# How a Helical Minibinder Reads the Surface of a Rhodanese-Domain Protein

## The surface under the binder

The binder covers a patch where helices, strand ends and loops of the target meet. Nonpolar side chains form its middle, while polar side chains and exposed backbone lie around them. The target is a rhodanese domain-containing protein from *Ophiocordyceps australis*, and the binder is a 63-residue chain of three helices.

Target sequence: MSAVAHSKPGTPAWKSMPEPQASCHRLEAADVVQLLESHASLGPHSSHRSFLIVDVRGVEWGGGAVATSINLPAHTLYQTRGAVYQLCKQAGVSTIIFYCDGSSGQSQTCAGWMQDYMDALGDGSITAAVLKGGIRSWQRTYGRRMMDCYDGKFWAERSS

Starting binder sequence: VRALLRLLREIFEDFTGNRALFRIVKESFERILDEYFGDNEEFRREVKEVLEELWEEFERRRR

All structures and outcomes described here were computed, not measured in a laboratory.

In the starting model, helix 2 of the binder ran over the center of the patch. Its Phe29 and Ile32 met target Leu87, and Ile32 also reached target Leu52 and Ile70. Binder Tyr36 and Glu35 both engaged target Arg49. Helix 1 lay along target residues Thr80 to Leu87, and binder Phe37 and Phe43 contacted target Gln90. Each candidate below carried two substitutions and was compared with the template, the best design so far. Because substitutions came in pairs, an outcome belongs to the pair unless another candidate separates them.

## Helix 2 over Arg49 and Ile70

The first candidate was S28A + Y36L. Following these substitutions, the target was predicted to be bound about as well as by the template, which stayed unchanged. Binder Tyr36 had hydrogen-bonded to target Arg49 and to the backbone of Phe51; Leu36 lost both bonds but kept its contacts with Arg49, Leu52, Ala91 and Val93 and added Cys88. Ala28 gave up a hydrogen bond to the backbone of target Asn71. Retained nonpolar contact may have offset the lost polar bonds.

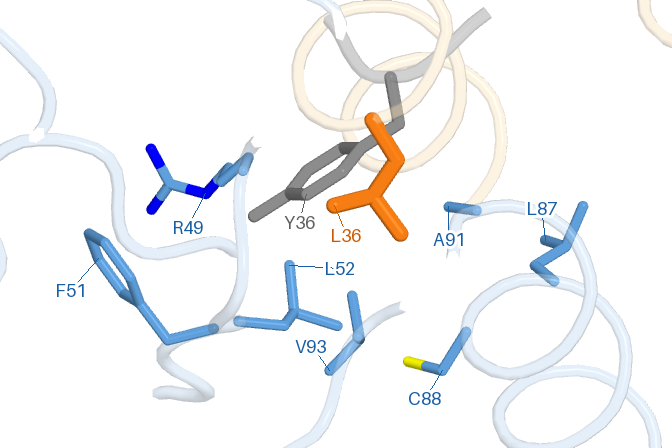
Close-up of Y36L, with the old side chain gray, the new one orange, and target residues Arg49, Phe51, Leu52, Leu87, Cys88, Ala91 and Val93 blue. Throughout, dashed lines are the polar contacts of just the one model drawn; only those that persist from model to model count as bonds in the text.

A different pair was then made in the starting binder: R31Y + Y36I. The outcome for predicted binding was a large decline, so the template was kept. Binder Arg31 had hydrogen-bonded to the backbone of target Ser69 and lain against Ile70. The model could not place this variant reliably, so its new contacts cannot be read. Losing the positive charge at position 31 may have contributed, but the pair does not isolate it.

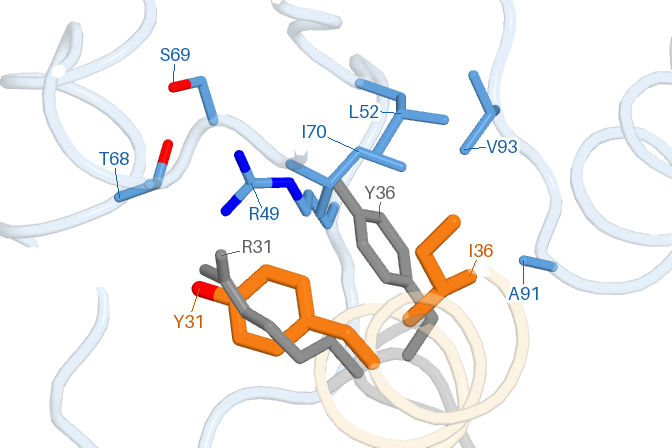
Close-up of Y36I and R31Y, with target residues Arg49, Leu52, Thr68, Ser69, Ile70, Ala91 and Val93.

The next candidate was L7N + R31N. Per the model, it probably impaired recognition of the target severely, and the template stood. Binder Leu7, on helix 1, had rested against target Gly82; Asn7 made only faint contact with Gly82, Ala83 and Gln86. Asn31 lost the hydrogen bond to the Ser69 backbone and merely grazed Ile70. Both replacements were shorter or more polar than what they replaced, which plausibly weakened both sites.

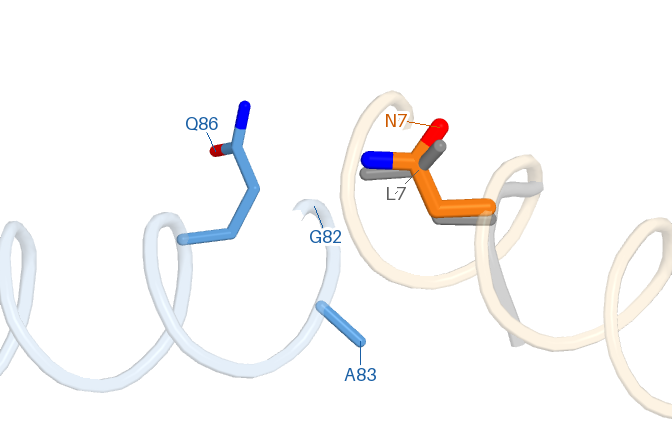
Close-up of L7N, with target residues Gly82, Ala83 and Gln86.

## The Phe37 corner and the Arg49 contact

The next candidate, I24L + F37W, concerned helix 2 and the loop after it. It was predicted to weaken affinity for the target greatly, and the template was retained. Leu24 kept the contact of Ile24 with target Pro73. Trp37 still met Gln90 and Ala91 but lost Leu87, and neighboring binder Tyr36 lost Ala91. The larger Trp side chain may have fitted this corner less well than Phe.

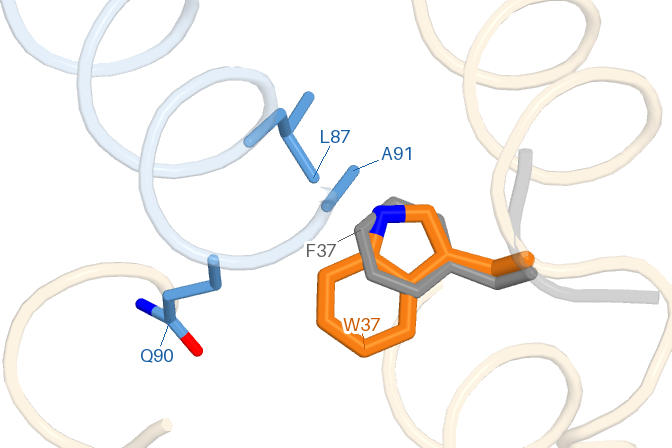
Close-up of F37W, with target residues Leu87, Gln90 and Ala91.

Next came I11L + E35Q. The modeled complex suggested that this pair loosened binding to the target, and the template did not change. On helix 1, Leu11 kept target Thr80 and added Gln79. On helix 2, Glu35 had formed a salt bridge with target Arg49; Gln35 replaced it with hydrogen bonds to Arg49 and to the backbone of Thr68. A neutral side chain cannot supply the same charge attraction, a possible reason for the decline.

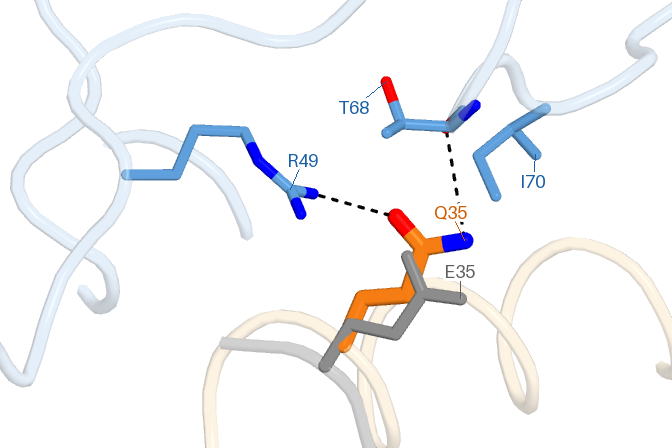
Close-up of E35Q, with target residues Arg49, Thr68 and Ile70.

## Helix 1 beside Gln79 to Ala83, and the Pro73 edge

The following candidate was L4I + I11E. After these substitutions, the target was predicted to be bound better than by the template, so both were carried forward. Ile4 kept the contacts of Leu4 with target Ala83, Gln86 and Leu87. Ile11 had touched only Thr80, whereas the Glu11 side chain hydrogen-bonded to the backbone of Gly82 and Ala83 and also contacted Gln79, Thr80 and Gly82. The binder's own backbone at position 11 bonded to Gln79. A polar, charged side chain probably suited this exposed backbone better than a nonpolar one.

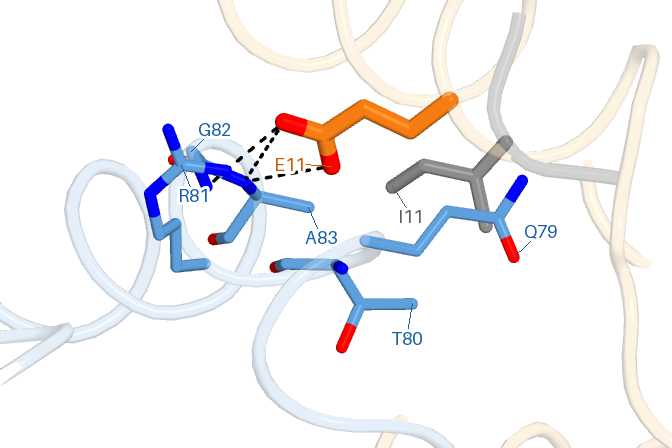
Close-up of I11E, with target residues Gln79, Thr80, Arg81, Gly82 and Ala83.

A change was then made to the new template: L21A + E52Q. The outcome for predicted binding was essentially no change, and the template stayed as it was. Binder Leu21, on helix 2, had contacted target Pro73 and Thr76; the smaller Ala21 only brushed His75 and Thr76. Position 52, on helix 3, had no steady target contact before or after. The loss at position 21 was apparently tolerated, perhaps because it lay at the edge.

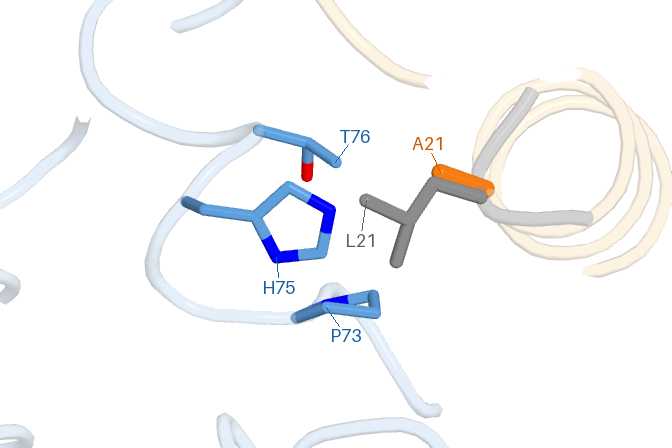
Close-up of L21A, with target residues Pro73, His75 and Thr76.

Another candidate, L8I + Y36N, was judged by the model to impair recognition of the target, probably severely, and was not carried forward. Binder Leu8 had rested against target Ala83, which Ile8 only skimmed. Asn36 kept Ala91 but lost every contact with Arg49, Phe51, Leu52 and Val93. Asn is smaller and more polar than Tyr, so it probably could not fill the same space, although L8I may also have contributed.

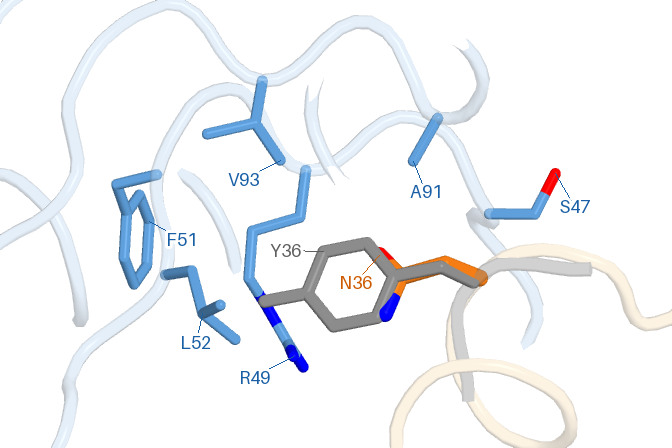
Close-up of Y36N, with target residues Ser47, Arg49, Phe51, Leu52, Ala91 and Val93.

## Helix 3 and the two ends of helix 1

The next candidate was F12Y + F43E. It was expected to weaken affinity for the target greatly, leaving the template in place. Binder Phe12, on helix 1, had met target Thr80, and Phe43, on helix 3, had met Leu87 and Gln90. No reliable placement was obtained for the variant. A charged Glu is a poor replacement for an aromatic side chain beside Leu87, which may be part of the reason.

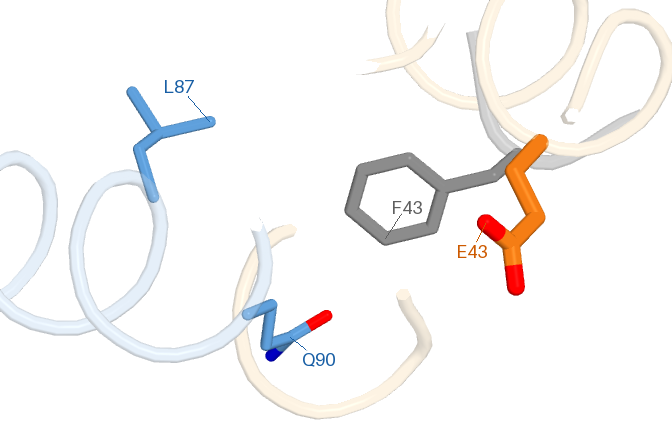
Close-up of F43E, with target residues Leu87 and Gln90.

I4T + I24G followed. The modeled complex suggested looser binding to the target than with the template, which was kept. Thr4 held on to target Gln86 but lost Ala83 and Leu87. Gly24, having no side chain, lost the contact with Pro73. Less nonpolar surface at both positions plausibly explains the decline, without showing which mattered more.

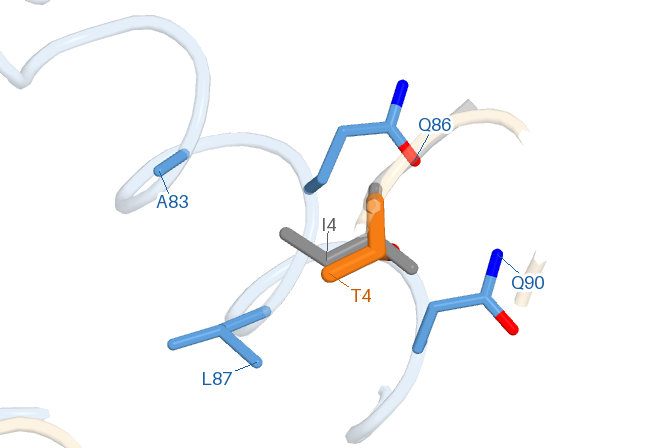
Close-up of I4T, with target residues Ala83, Gln86, Leu87 and Gln90.

Next came F15H + F37Q. Following these substitutions, the target was predicted to be bound far worse than by the template, which remained. Binder Phe15 had contacted target Thr76, and Phe37 had contacted Leu87, Gln90 and Ala91. Again the variant could not be placed with confidence. Replacing two aromatic side chains with more polar ones may have cost nonpolar contact, but no new contacts can be cited.

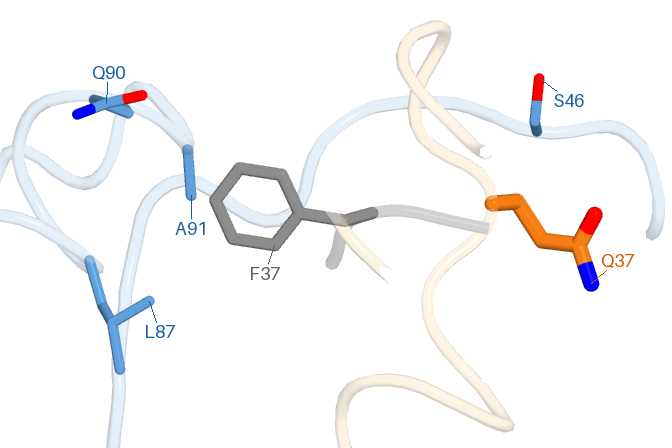
Close-up of F37Q, laid onto the earlier design's pose, with target residues Ser46, Leu87, Gln90 and Ala91.

The template was next changed by E11T + V25I. The outcome for predicted binding was a decline, and neither substitution was kept. Thr11 retained the binder's backbone bond to target Gln79 and contacts with Gln79 and Thr80, but lost the side-chain hydrogen bonds to the Gly82 and Ala83 backbone. Ile25 kept Leu72 and Thr76 and added Thr80. The shorter, uncharged Thr probably could not replace Glu.

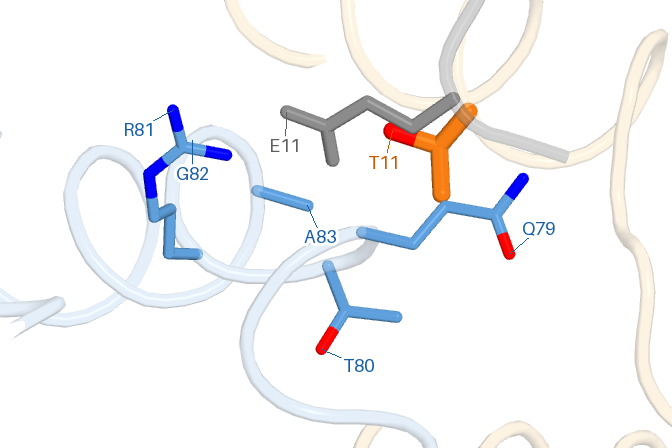
Close-up of E11T, with target residues Gln79, Thr80, Arg81, Gly82 and Ala83.

## The nonpolar middle

In the next candidate, F15R + I32L, the substitutions fell on helices 1 and 2. Per the model, they probably impaired recognition of the target severely, so the template held. Leu32 kept all of Ile32's contacts, with target Leu52, Ile70 and Leu87. Arg15, however, lost steady contact with Thr76, and the binder's backbone bond from Glu11 to Gln79 disappeared. Exchanging an aromatic side chain for a charged one is the likelier cause, though the pair does not prove it.

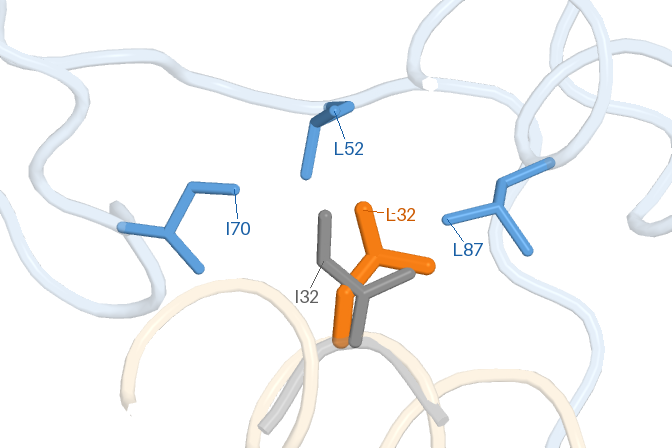
Close-up of I32L, with target residues Leu52, Ile70 and Leu87.

F15L + F29L came next. This pair was predicted to weaken affinity for the target greatly, and the template was unchanged. Leu15 still met target Thr76. Phe29 had touched Leu72, Ala83, Val84 and Leu87, of which Leu29 kept only Leu87. The smaller side chain probably left part of this nonpolar pocket unfilled.

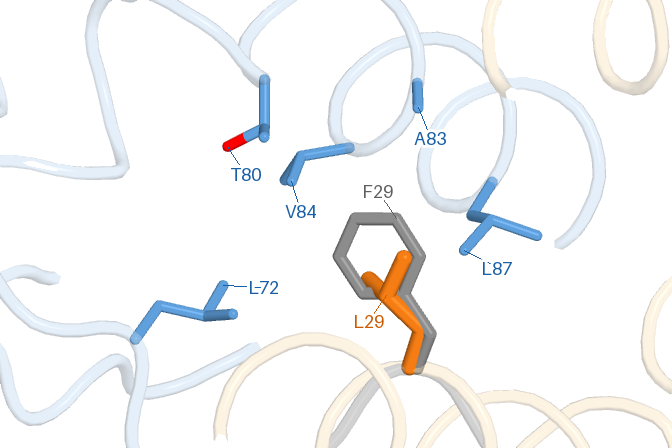
Close-up of F29L, with target residues Leu72, Thr80, Ala83, Val84 and Leu87.

## Helix 1 against Thr76, Gln79 and Gln86

The next candidate was A3V + D14M. The modeled complex suggested that it tightened binding to the target, and both substitutions joined the template. Val3 kept Ala3's contact with target Gln86. At position 14 the binder's backbone bond to Gln79 was lost, while the Met14 side chain gained contact with Thr76 and Gln79; nearby Phe15 added Thr80. Some other helix 1 contacts disappeared. Greater nonpolar contact may have outweighed these losses, but the two substitutions were not separated.

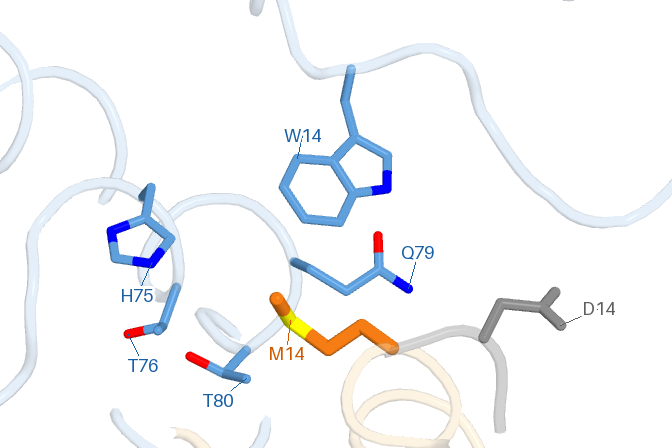
Close-up of D14M, with target residues Trp14, His75, Thr76, Gln79 and Thr80.

The updated template then received F29M + F37L. With them, the target was predicted to be bound far worse, and they were dropped. Met29 kept target Ala83 and Leu87 but lost Leu72 and Val84. Leu37 kept Gln90 and Ala91 but lost Leu87. Neither nonpolar replacement was aromatic, which may explain why neither restored the full set of contacts.

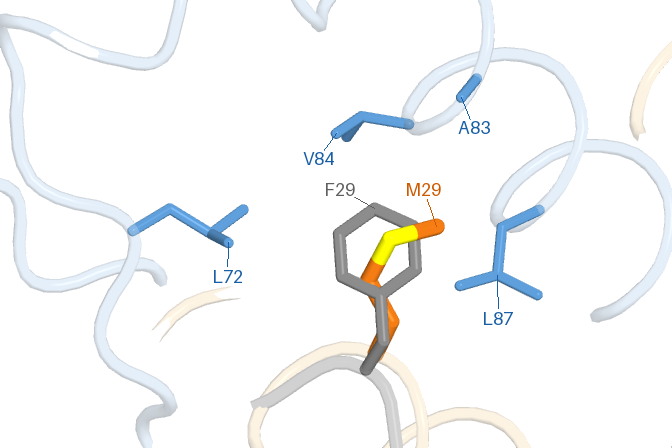
Close-up of F29M, with target residues Leu72, Ala83, Val84 and Leu87.

## Glu11, Tyr36 and their neighbors

Another change was made to the binder: E11Y + V25A. The outcome for predicted binding was a large decline, and the template stayed. Glu11 had hydrogen-bonded to the backbone of target Gly82 and Ala83, and Val25 had contacted Leu72 and Thr76. The variant had no dependable placement. Tyr lacks Glu's charge and Ala is smaller than Val, so either site could have suffered.

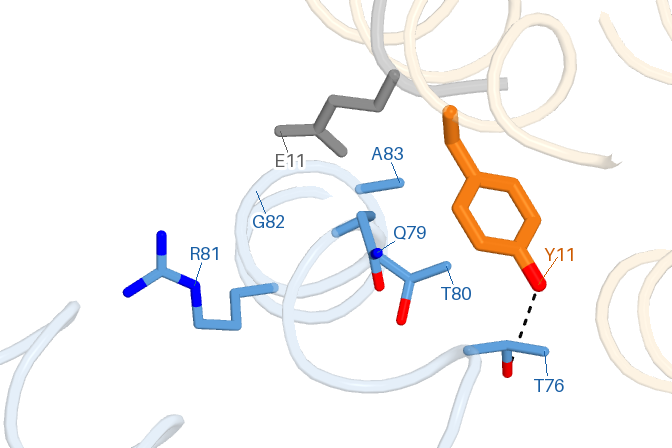
Close-up of E11Y, with target residues Thr76, Gln79, Thr80, Arg81, Gly82 and Ala83.

The next candidate was L33Q + Y36F. It probably impaired recognition of the target severely, according to the model, and was set aside. Leu33 had only grazed target Leu87, and Gln33 lost even that. Phe36 kept Arg49, Leu52, Ala91 and Val93 but lost the hydrogen bonds to Arg49 and the Phe51 backbone. Y36L had lost the same bonds without a predicted penalty, so these contacts alone do not explain the result.

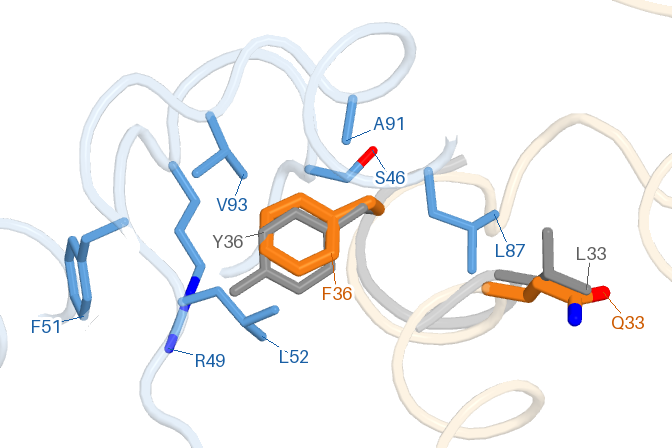
Close-up of Y36F and L33Q, with target residues Ser46, Arg49, Phe51, Leu52, Leu87, Ala91 and Val93.

V3K + E11Q was also tried. It was predicted to weaken affinity for the target greatly, and the template was kept. Lys3 still met target Gln86. Gln11 preserved the side-chain hydrogen bonds to the Gly82 and Ala83 backbone and lost only the contact with Gln79. So small a change in contacts does not account for so large a decline; the altered charge at both positions is one possibility.

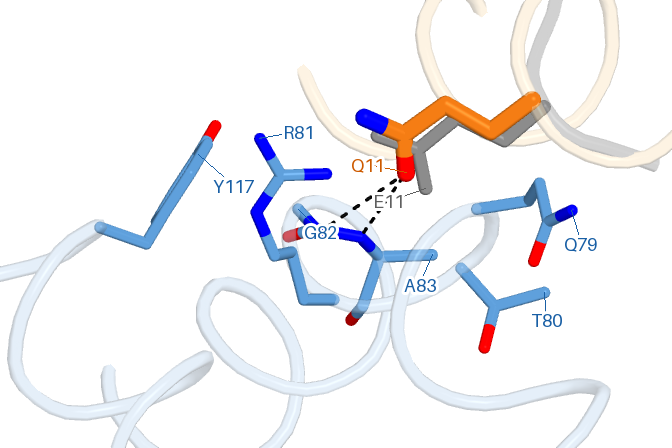
Close-up of E11Q, with target residues Gln79, Thr80, Arg81, Gly82, Ala83 and Tyr117.

## The complete interface

The best design overall was the template reached with A3V + D14M, which also carried L4I + I11E. It was predicted to bind far better than the starting binder, and its modeled interface was confident. In that model, binder Arg31 also formed a salt bridge with target Asp148.

Final binder sequence: VRVILRLLREEFEMFTGNRALFRIVKESFERILDEYFGDNEEFRREVKEVLEELWEEFERRRR

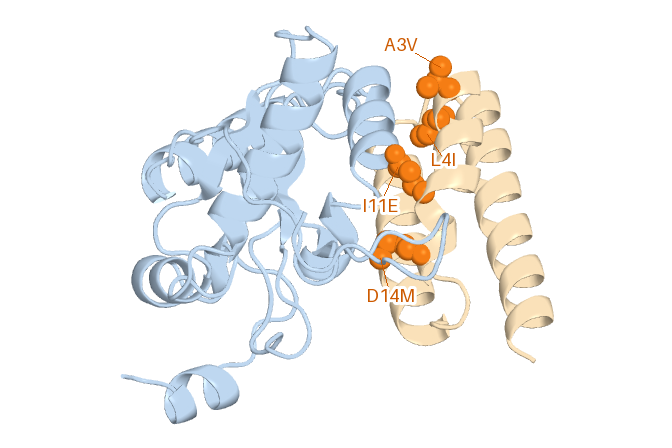
The whole final complex, with the target pale blue, the binder pale orange, and the side chains that differ from the start shown as orange spheres.

## What this surface asks of a binder

The predictions favor large aromatic side chains at the center. Phe29 spans target Leu72, Ala83, Val84 and Leu87, and Phe37 covers Leu87, Gln90 and Ala91. Leu and Met at position 29, and Trp, Gln and Leu at position 37, all appeared in candidates predicted to be far worse. Phe15 and Phe43 are best kept too, although their replacements were always tested with a partner.

Along helix 1, the predictions favor Glu at position 11, facing the exposed backbone of target Gly82 and Ala83. Thr, Tyr and Gln there all accompanied declines. Nonpolar side chains suit positions 3, 4, 7 and 14: Val3, Ile4 and Met14 came in with the improved pairs, while Lys3, Thr4 and Asn7 came with poorer ones.

On helix 2, Glu35 is favored opposite target Arg49, and Arg31 beside Ser69, Ile70 and Asp148. Tyr36 is the safest choice at its position, though Leu was tolerated alongside S28A, so the need for its hydroxyl group is unsettled. Ile32 and Val25 are also best kept, with less certainty, since their substitutions were never tested alone. Positions 21 and 28 look more forgiving, as L21A and S28A each belonged to a pair with little predicted effect.

What the predictions advise against is placing polar or charged side chains in the nonpolar center, trimming its aromatic residues, or removing the charges that face Arg49 and the Gly82 to Ala83 backbone. They also caution that preserved contacts do not guarantee a preserved outcome, as V3K + E11Q showed.